# Fitting a minibinder to an acyl-CoA N-acyltransferase

This site on an acyl-CoA N-acyltransferase protein from asterids posed a problem of mixed chemistry. Aromatic side chains lay beside an aspartate, and a short stretch of strand was flanked by loops bearing prolines and histidines. A binder had to cover the nonpolar surfaces without stranding polar groups away from water or a partner.

Target sequence: MEEITIQSDNKPSDEDFSNISLRLLDLSDVDDFMEWATDPQVAQFCSWDTFTSKEQAMAYIADFIVPHPWLRAICLGDRAIGTISVLQNPGVENSCRGEIGYVLGSKYWGKGIATRAVKMVATDIFVEWPHLERLEGLVDVDNKGSQRVLEKAGFVREGVLRKYFLQKGRARDMVIFSLLSTESQVNSFNYS

Starting minibinder, 63 residues: MKEFIFEIGTIVTPEGLRPMFTAKLPNGMKAFKQLDINVDEISIDELLKKFDEFKKKILEKYG

In silico complex, binder last:
Amino acid sequence: MEEITIQSDNKPSDEDFSNISLRLLDLSDVDDFMEWATDPQVAQFCSWDTFTSKEQAMAYIADFIVPHPWLRAICLGDRAIGTISVLQNPGVENSCRGEIGYVLGSKYWGKGIATRAVKMVATDIFVEWPHLERLEGLVDVDNKGSQRVLEKAGFVREGVLRKYFLQKGRARDMVIFSLLSTESQVNSFNYS
Amino acid sequence: MKEFIFEIGTIVTPEGLRPMFTAKLPNGMKAFKQLDINVDEISIDELLKKFDEFKKKILEKYG
């Protein structure tokens, strides 16, 4: 299950976030990573607990981030401010489906950044993985901000999966969203 | 005792179908290792050896 964190409602801002870019994340980003990895607000919808040392964060980057089959840092200028990822569903019979996840530092919520990053990935991933026909997101029913992100990115809300996912020992109800490759082509003209 | 789940799977790449090892830790985090060789180019014995190496590393660090 890919991580999805809280994203508050977007509203207009005087700040210019048009310089959002995606790149690979590595150990050189560990100081930036620590900023959101130590934030309990970010961690509440993630499988990991807040990190307490740079050493833990370096191990996490090395073992869980760098080897991930498709993961990018969300960057504002040179600064990594979050991550976005896609994981192919396991098995050739499921490989037409991929699951999107994203994590964003809490000070960057409510600024349209996650929506822009999701749109960028939705445009690029179907080109990079031509076998992929469906991108899906699973969002905790209590995570209204992230639900809004996927809706604004053009995902279709398909329903609620009750008690679908254990997170930190509790079964969670999850909203399932989807975007088809044919729908992404229409949306790509609007992501910037 | 908490449960680790280790799997040998595959990932579709532009270069072909490649092995991908997955470890799901008790807290739900997933570790990955993709091999840089297509599934039809590696022997079963070598694949299992690399999988054992992956399992050992994860268990030593997180077990």
């Amino acid at each position: 299950m890919e991580e999805i964190t809280i994203q508050s409602d977007n509203k207009p801002s005087d700040e210019d976030f048009s310089n959002i870019s995606l790149r690979l994340l590595d150990l050189s980003d560990v100081d930036d990573f620590m900023e959101w990895a130590t934030d309990p607000q970010v961690a509440q919808f993630c499988s990991w607990d807040t990190f307490t040392s740079k050493e833990q964060a370096m191990a996490y980057i090395a073992d869980f981030i760098v080897p991930h089959p498709w993961l990018r840092a969300i960057c504002l200028g040179d600064r990594a401010i979050g991550t976005i990822s896609v994981l192919q569903n396991p098995g050739v019979e499921n490989s037409c489906r991929g699951e999107i996840g994203y994590v964003l530092g809490s000070k960057y919520w409510g600024k349209g950044i996650a929506t822009r990053a999701v749109k960028m990935v939705a445009t690029d991933i179907f080109v990079e993985w031509p076998h992929l026909e469906r991108l899906e997101g699973l969002v905790d029913v209590d995570n209204k901000g992230s639900q809004r992100v996927l809706e604004k990115a053009g995902f279709v809300r398909e329903g609620v999966l009750r008690k679908y996912f254990l997170q930190k020992g509790r079964a969670r109800d999850m909203v399932i969203f989807s975007l088809l490759s044919t729908e992404s082509q229409v949306n790509s003209f609007n992501y910037s | 005792m908490k449960e680790f789940i280790f799997e040998i799977g595959t990932i579709v790449t532009p270069e072909g179908l490649r092995p991908m090892f997955t470890a799901k830790l008790p807290n739900g985090m997933k570790a990955f290792k993709q091999l840089d060789i297509n599934v039809d180019e590696i022997s079963i014995d070598e694949l299992l050896k690399k999988f054992d190496e992956f399992k050992k590393k994860i268990l030593e660090k997180y077990g």

The binder initially met the target with three strands and a helix. A script chose the mutations, and each step was compared with the parent, meaning the best design up to that point. All structures and outcomes here were computed, and none was measured.

## 1. V12→Y + Y62→R

Binder V12, on the first strand, made a backbone hydrogen bond to target Q88 and lay against S95 and H131. Y62, on the binder helix, hydrogen-bonded to target D63 and touched F64. Predicted affinity fell. Y12 preserved the valine's contacts, but R62 found no lasting partner, suggesting that losing the tyrosine was the costlier change.

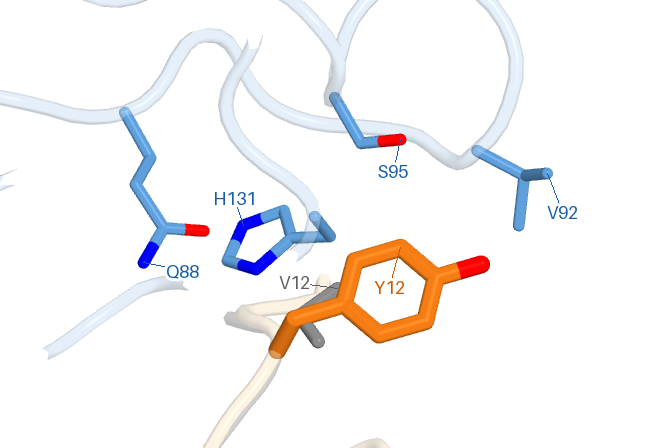
V12→Y, with the old side chain in gray, the new one in orange, and target Q88, V92, S95 and H131 in blue. Each close-up shows one of several predicted models, with close polar atoms joined by dashes; the text counts only contacts that most of the models share.

## 2. L17→F + G28→E

On the binder's second strand, L17 rested against target V92, while G28 on the third grazed target S47. The variant ranked far lower. It could not be placed reliably on the target, so no contacts were available to explain the drop.

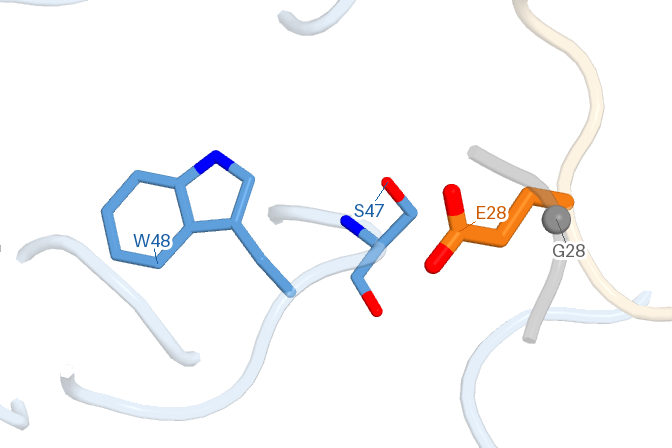
G28→E near target S47 and W48, with the variant superimposed on the parent's pose.

## 3. L25→I + K61→A

Second-strand L25 touched target F64, and K61 on the binder helix formed a salt bridge with target D63. Predicted binding was reduced. I25 still reached F64, whereas A61 lost hold of the aspartate. Binder K57 picked up a salt bridge to D63, apparently without making up the difference.

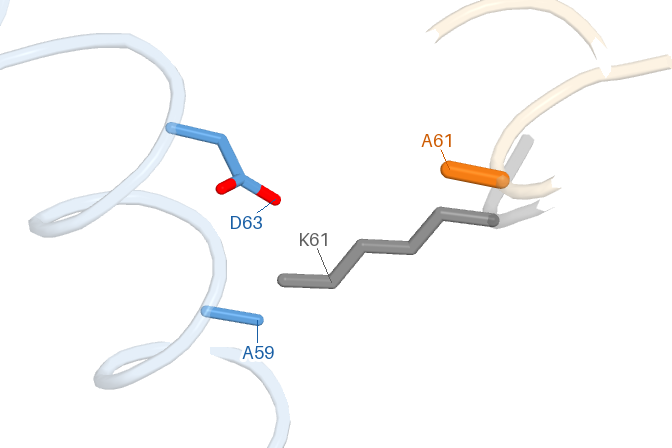
K61→A beside target A59 and D63.

## 4. I11→F + K30→R

First-strand I11 lay against target P69 and Q88, and third-strand K30 brushed target M1, F64 and L87. Predicted binding was essentially unchanged, and the parent stayed. F11 only skimmed Q88, while R30 hydrogen-bonded to the backbone of target M1 and paired with target E2. A loss and a gain may have cancelled.

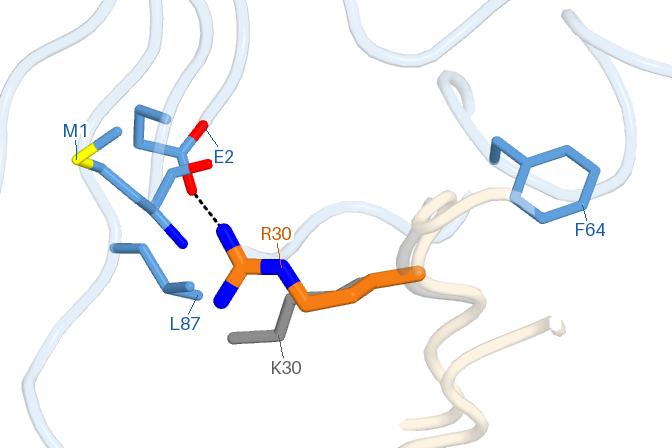
K30→R with target M1, E2, F64 and L87.

## 5. V12→R + K30→P + Y62→Q

Binder V12 sat by target Q88, S95 and H131, K30 was at the fringe of the interface, and Y62 engaged target D63 and F64. This variant came out behind in the prediction. R12 kept the backbone hydrogen bond but left S95, P30 met F64, and Q62 disengaged. Binder L25 and M29 both lost F64, so a strand distorted by proline may have compounded the tyrosine's absence.

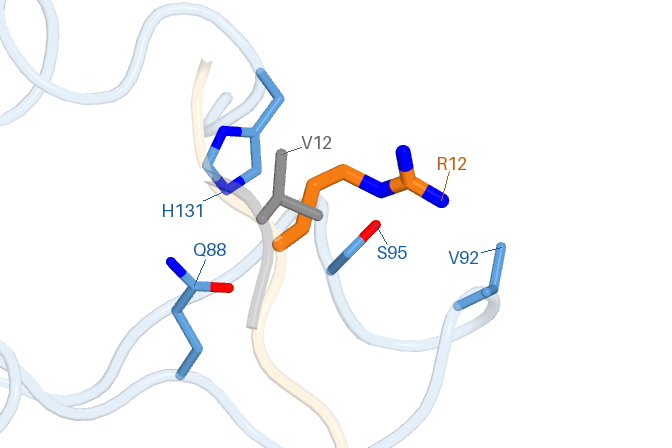
V12→R among target Q88, V92, S95 and H131.

## 6. A31→Q + Y62→A

Third-strand A31 and helical Y62 both touched target F64, with the tyrosine also bonding to target D63. The modelled interface deteriorated. Q31 lay against D63 instead of F64, A62 made no stable contact, and binder L25 slipped off F64. Poorer coverage of that aromatic ring was a likely cause.

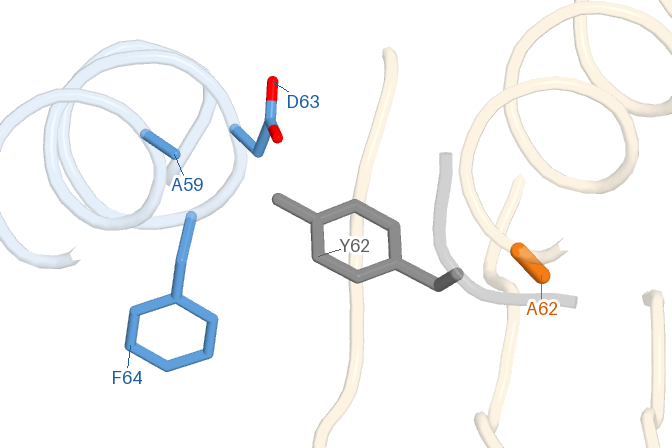
Y62→A opposite target A59, D63 and F64.

## 7. L25→P + K61→R

In the parent, L25 contacted target F64 and K61 paired with target D63. The ranking hardly moved, and neither mutation was kept. R61 maintained the salt bridge. P25 left F64, as did binder M29, A31 and Y62, but binder F32 gained that ring and a backbone hydrogen bond to D63, which perhaps compensated.

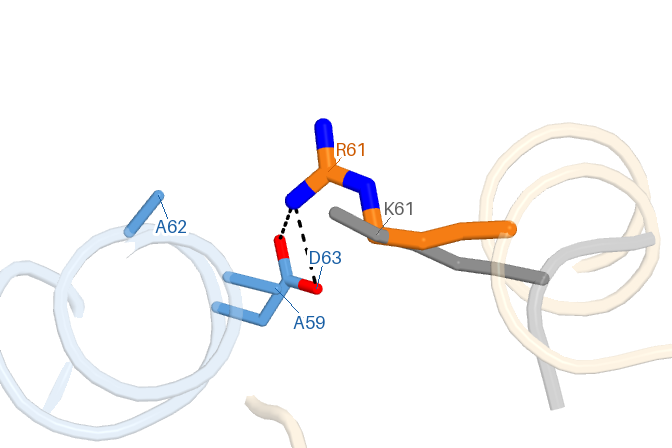
K61→R near target A59, A62 and D63.

## 8. L25→F + A31→W

Binder L25 and A31 met target F64 from neighbouring strands. With both made aromatic, predicted affinity fell. W31 spread across target Y60, D63 and F64, but F25 had no steady partner, and binder I11, L17 and M29 each gave up contact with part of the site. The added bulk probably disturbed how the sheet sat.

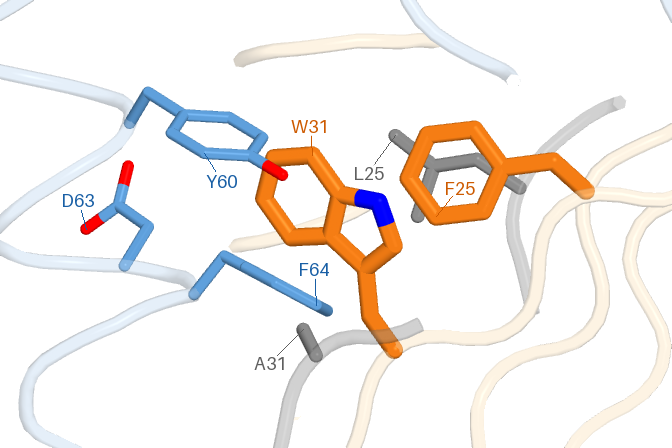
L25→F + A31→W with target Y60, D63 and F64.

## 9. Q34→E + I58→F

Third-strand Q34 only grazed target P69, and I58 on the binder helix had no consistent contact. Predicted affinity rose, and the variant became the parent. F58 reached target F64, while E34 made no steady contact. The new pairing of aromatic rings seemed the likelier explanation, although the mutations were not tested apart.

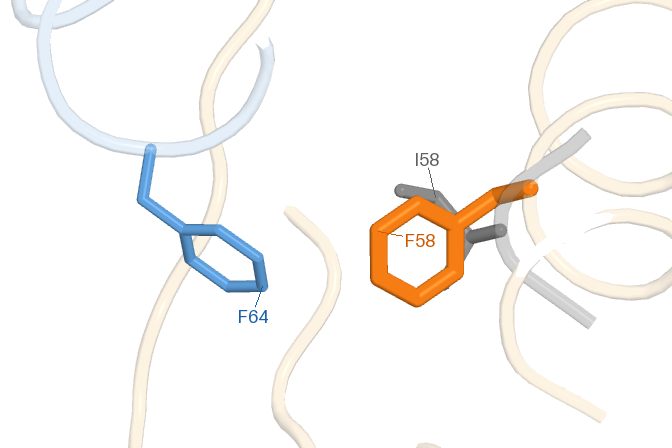
I58→F beside target F64.

## 10. M29→R + F58→L

Third-strand M29 lay among target W48, Y60 and F64, and the newly installed F58 also touched F64. Predicted binding was sharply reduced. R29 contacted target F51, Y60 and F64 but no longer W48, and L58 fell out of contact. Both a charge in the aromatic patch and the missing phenyl ring could have contributed.

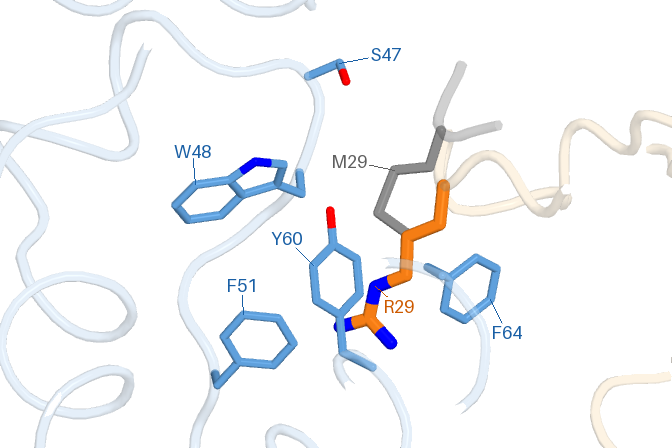
M29→R amid target S47, W48, F51, Y60 and F64.

## 11. K30→Q + K61→R

Binder K30 lightly touched target F64 and L87, and K61 held its salt bridge to target D63. The pair came out ahead in the prediction and was carried forward. Q30 remained marginal, while R61 both paired with D63 and rested against it. Binder P14 and K33 gained target W129 and P67 respectively, though binder F32 left target H68 and P69. Arginine's broad guanidinium group may suit the carboxylate, with any benefit in step 7 masked by the accompanying proline.

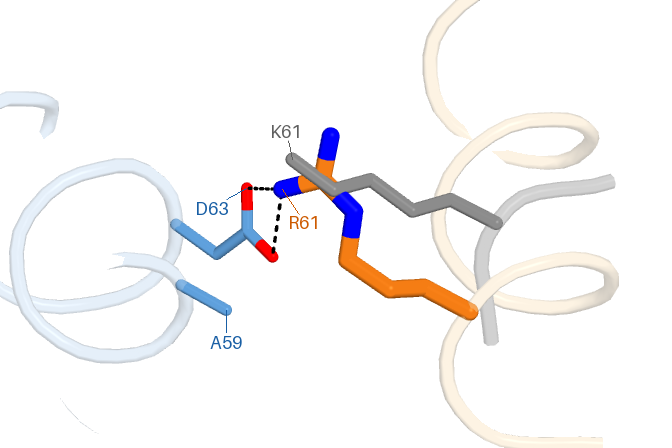
K61→R facing target A59 and D63.

## 12. P14→L + L17→K

P14, in a binder loop, leaned on target W129, and L17 touched target V92. The result ranked lower than the new parent. L14 met target E128 and P130 instead, K17 stayed on V92, and the salt bridge between binder K57 and target D63 disappeared. A looser loop or a charge beside the nonpolar valine might have been responsible.

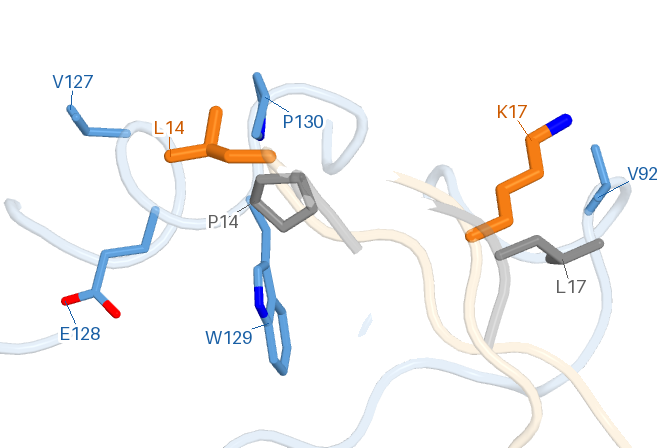
P14→L + L17→K with target V92, V127, E128, W129 and P130.

## 13. M20→I + Q30→K + K33→M

Second-strand M20 skimmed target P69, L87 and P90. On the third strand, Q30 brushed target F64 and K33 lay against target P67. Predicted binding was reduced. I20 settled on P90, K30 remained peripheral and M33 kept P67, so the contacts offered no clear explanation.

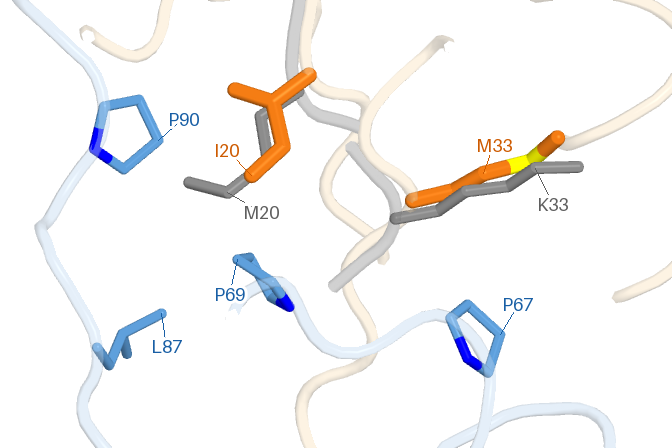
M20→I + K33→M near target P67, P69, L87 and P90.

## 14. A31→I + E34→Q

Binder A31 touched target F64, and in this parent E34 rested on target P69. The modelled interface deteriorated severely. I31 contacted target D63 and F64, Q34 lost P69, and binder P14, K33 and K57 lost their respective interactions with target W129, P67 and D63. As with glutamine and tryptophan earlier, a larger residue at binder position 31 may have crowded the interface.

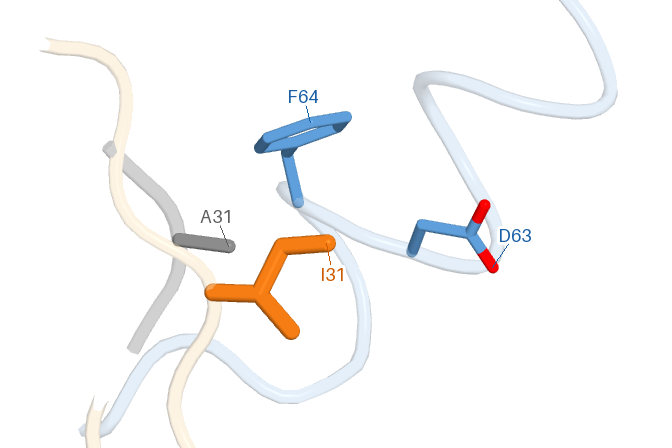
A31→I against target D63 and F64.

## 15. I11→F + M20→N + Y62→I

Binder I11 contacted target P69 and Q88, M20 sat loosely by target P69, L87 and P90, and Y62 held target D63 and F64. Predicted affinity fell steeply, and no dependable binding arrangement emerged. I11→F had been part of a neutral pair in step 4, which cast more suspicion on the other mutations without settling the matter.

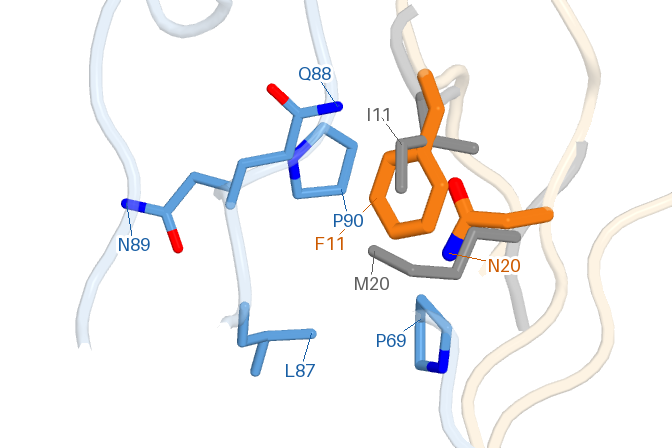
I11→F + M20→N with target P69, L87, Q88, N89 and P90.

## 16. N27→D + M29→V + F32→V

N27, in a binder loop, grazed target S47. M29 spanned target S47, W48, Y60 and F64, and F32 on the same strand touched target L87. The variant came out far behind in the prediction. The binder shifted, leaving V29 on target M1, V32 on target H68, P69 and L87, and D27 faintly touching target F165 to K168. Valine was plausibly too short to hold the aromatic patch.

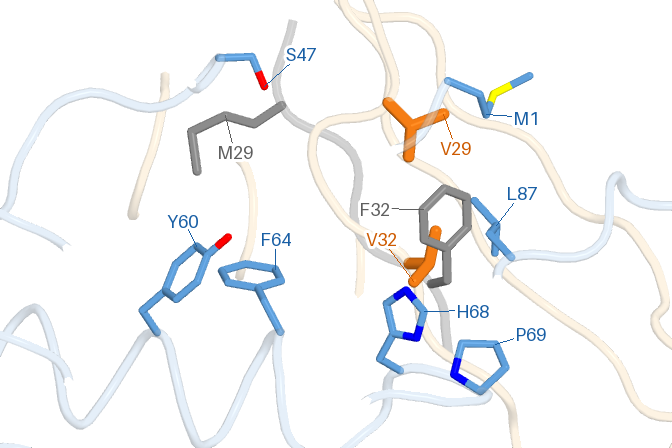
M29→V + F32→V with target M1, S47, Y60, F64, H68, P69 and L87.

## 17. M29→L + R61→K

Binder M29 covered target S47 and the aromatic patch, while R61 was paired with target D63. These conservative mutations ranked lower. L29 retained the aromatic contacts but missed S47, and K61 kept the salt bridge. The contacts that binder P14 and K33 had gained in step 11 vanished. Shorter reach at either mutated position may have mattered.

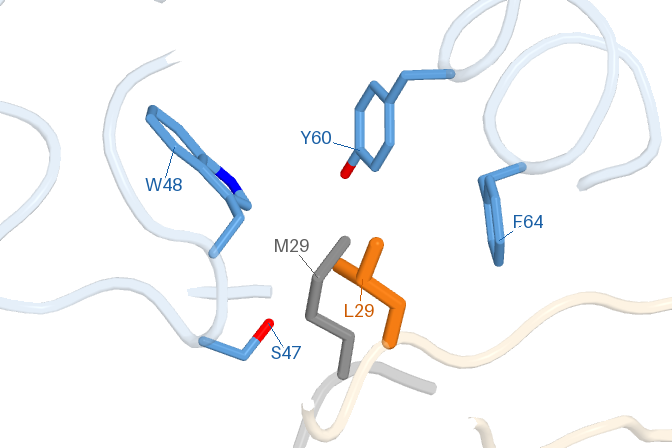
M29→L beside target S47, W48, Y60 and F64.

## 18. G9→S + M20→R + F32→Y

First-strand G9 had no stable contact, M20 brushed target P69, L87 and P90, and F32 touched L87. The modelled interface improved, and all three mutations were kept. S9 met P90, R20 lay along L87 and hydrogen-bonded to the backbone of target Q88, and Y32 covered target H68, P69 and L87. Binder I11 moved from P69 and Q88 to P90, and binder P14 left target W129. Because several lower-ranked variants had also recovered H68 and P69, the new hydrogen bond was an attractive explanation, though it was not isolated.

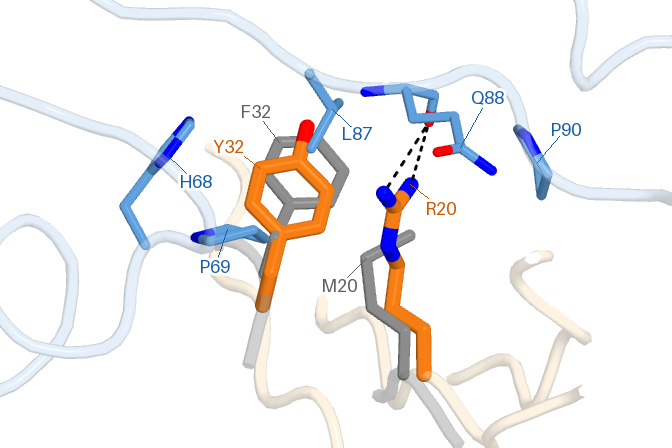
M20→R + F32→Y among target H68, P69, L87, Q88 and P90.

## The final design

Step 18 gave the best design overall, carrying G9→S + M20→R + K30→Q + F32→Y + Q34→E + I58→F + K61→R. It ranked far higher than the start, and its interface was predicted with confidence.

Final sequence: MKEFIFEISTIVTPEGLRPRFTAKLPNGMQAYKELDINVDEISIDELLKKFDEFKKKFLERYG

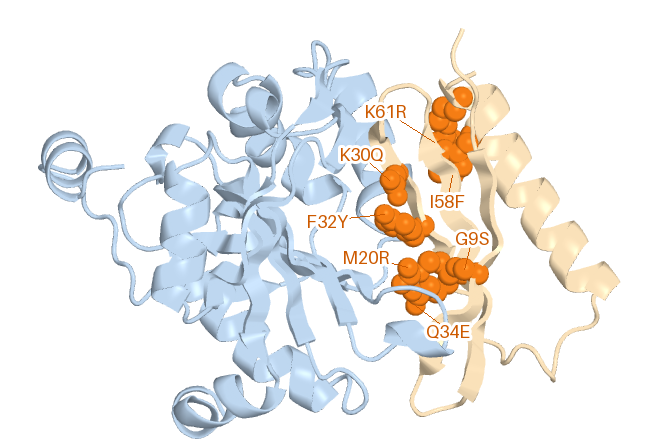
The final complex, with the target in pale blue, the binder in pale orange, and side chains that differ from the start as orange spheres.

## What this target wants from a binder

The predictions favored nonpolar coverage of target F64 together with polar partners for the adjacent D63. Binder L25, M29, A31, F58 and Y62 surrounded the ring, while K57 and R61 supplied salt bridges and Y62 a hydrogen bond to the aspartate. The preferred combination was a flexible methionine at 29, a small residue at 31, an aromatic ring at 58, arginine at 61 and tyrosine at 62.

Around the target's strand and loops, the favored design relied on backbone hydrogen bonding, from binder T10 to target G91, V12 to target Q88 and H131, and the R20 side chain to the backbone of Q88. Binder S9 and I11 covered target P90, nonpolar L17 met target V92, and aromatic Y32 spanned target H68, P69 and L87.

The predictions argued against replacing binder M29 or Y62, enlarging A31, or removing the positive charge at 61. Every variant that did so ranked lower, although each carried other mutations too, so these preferences remain inferences from combined changes.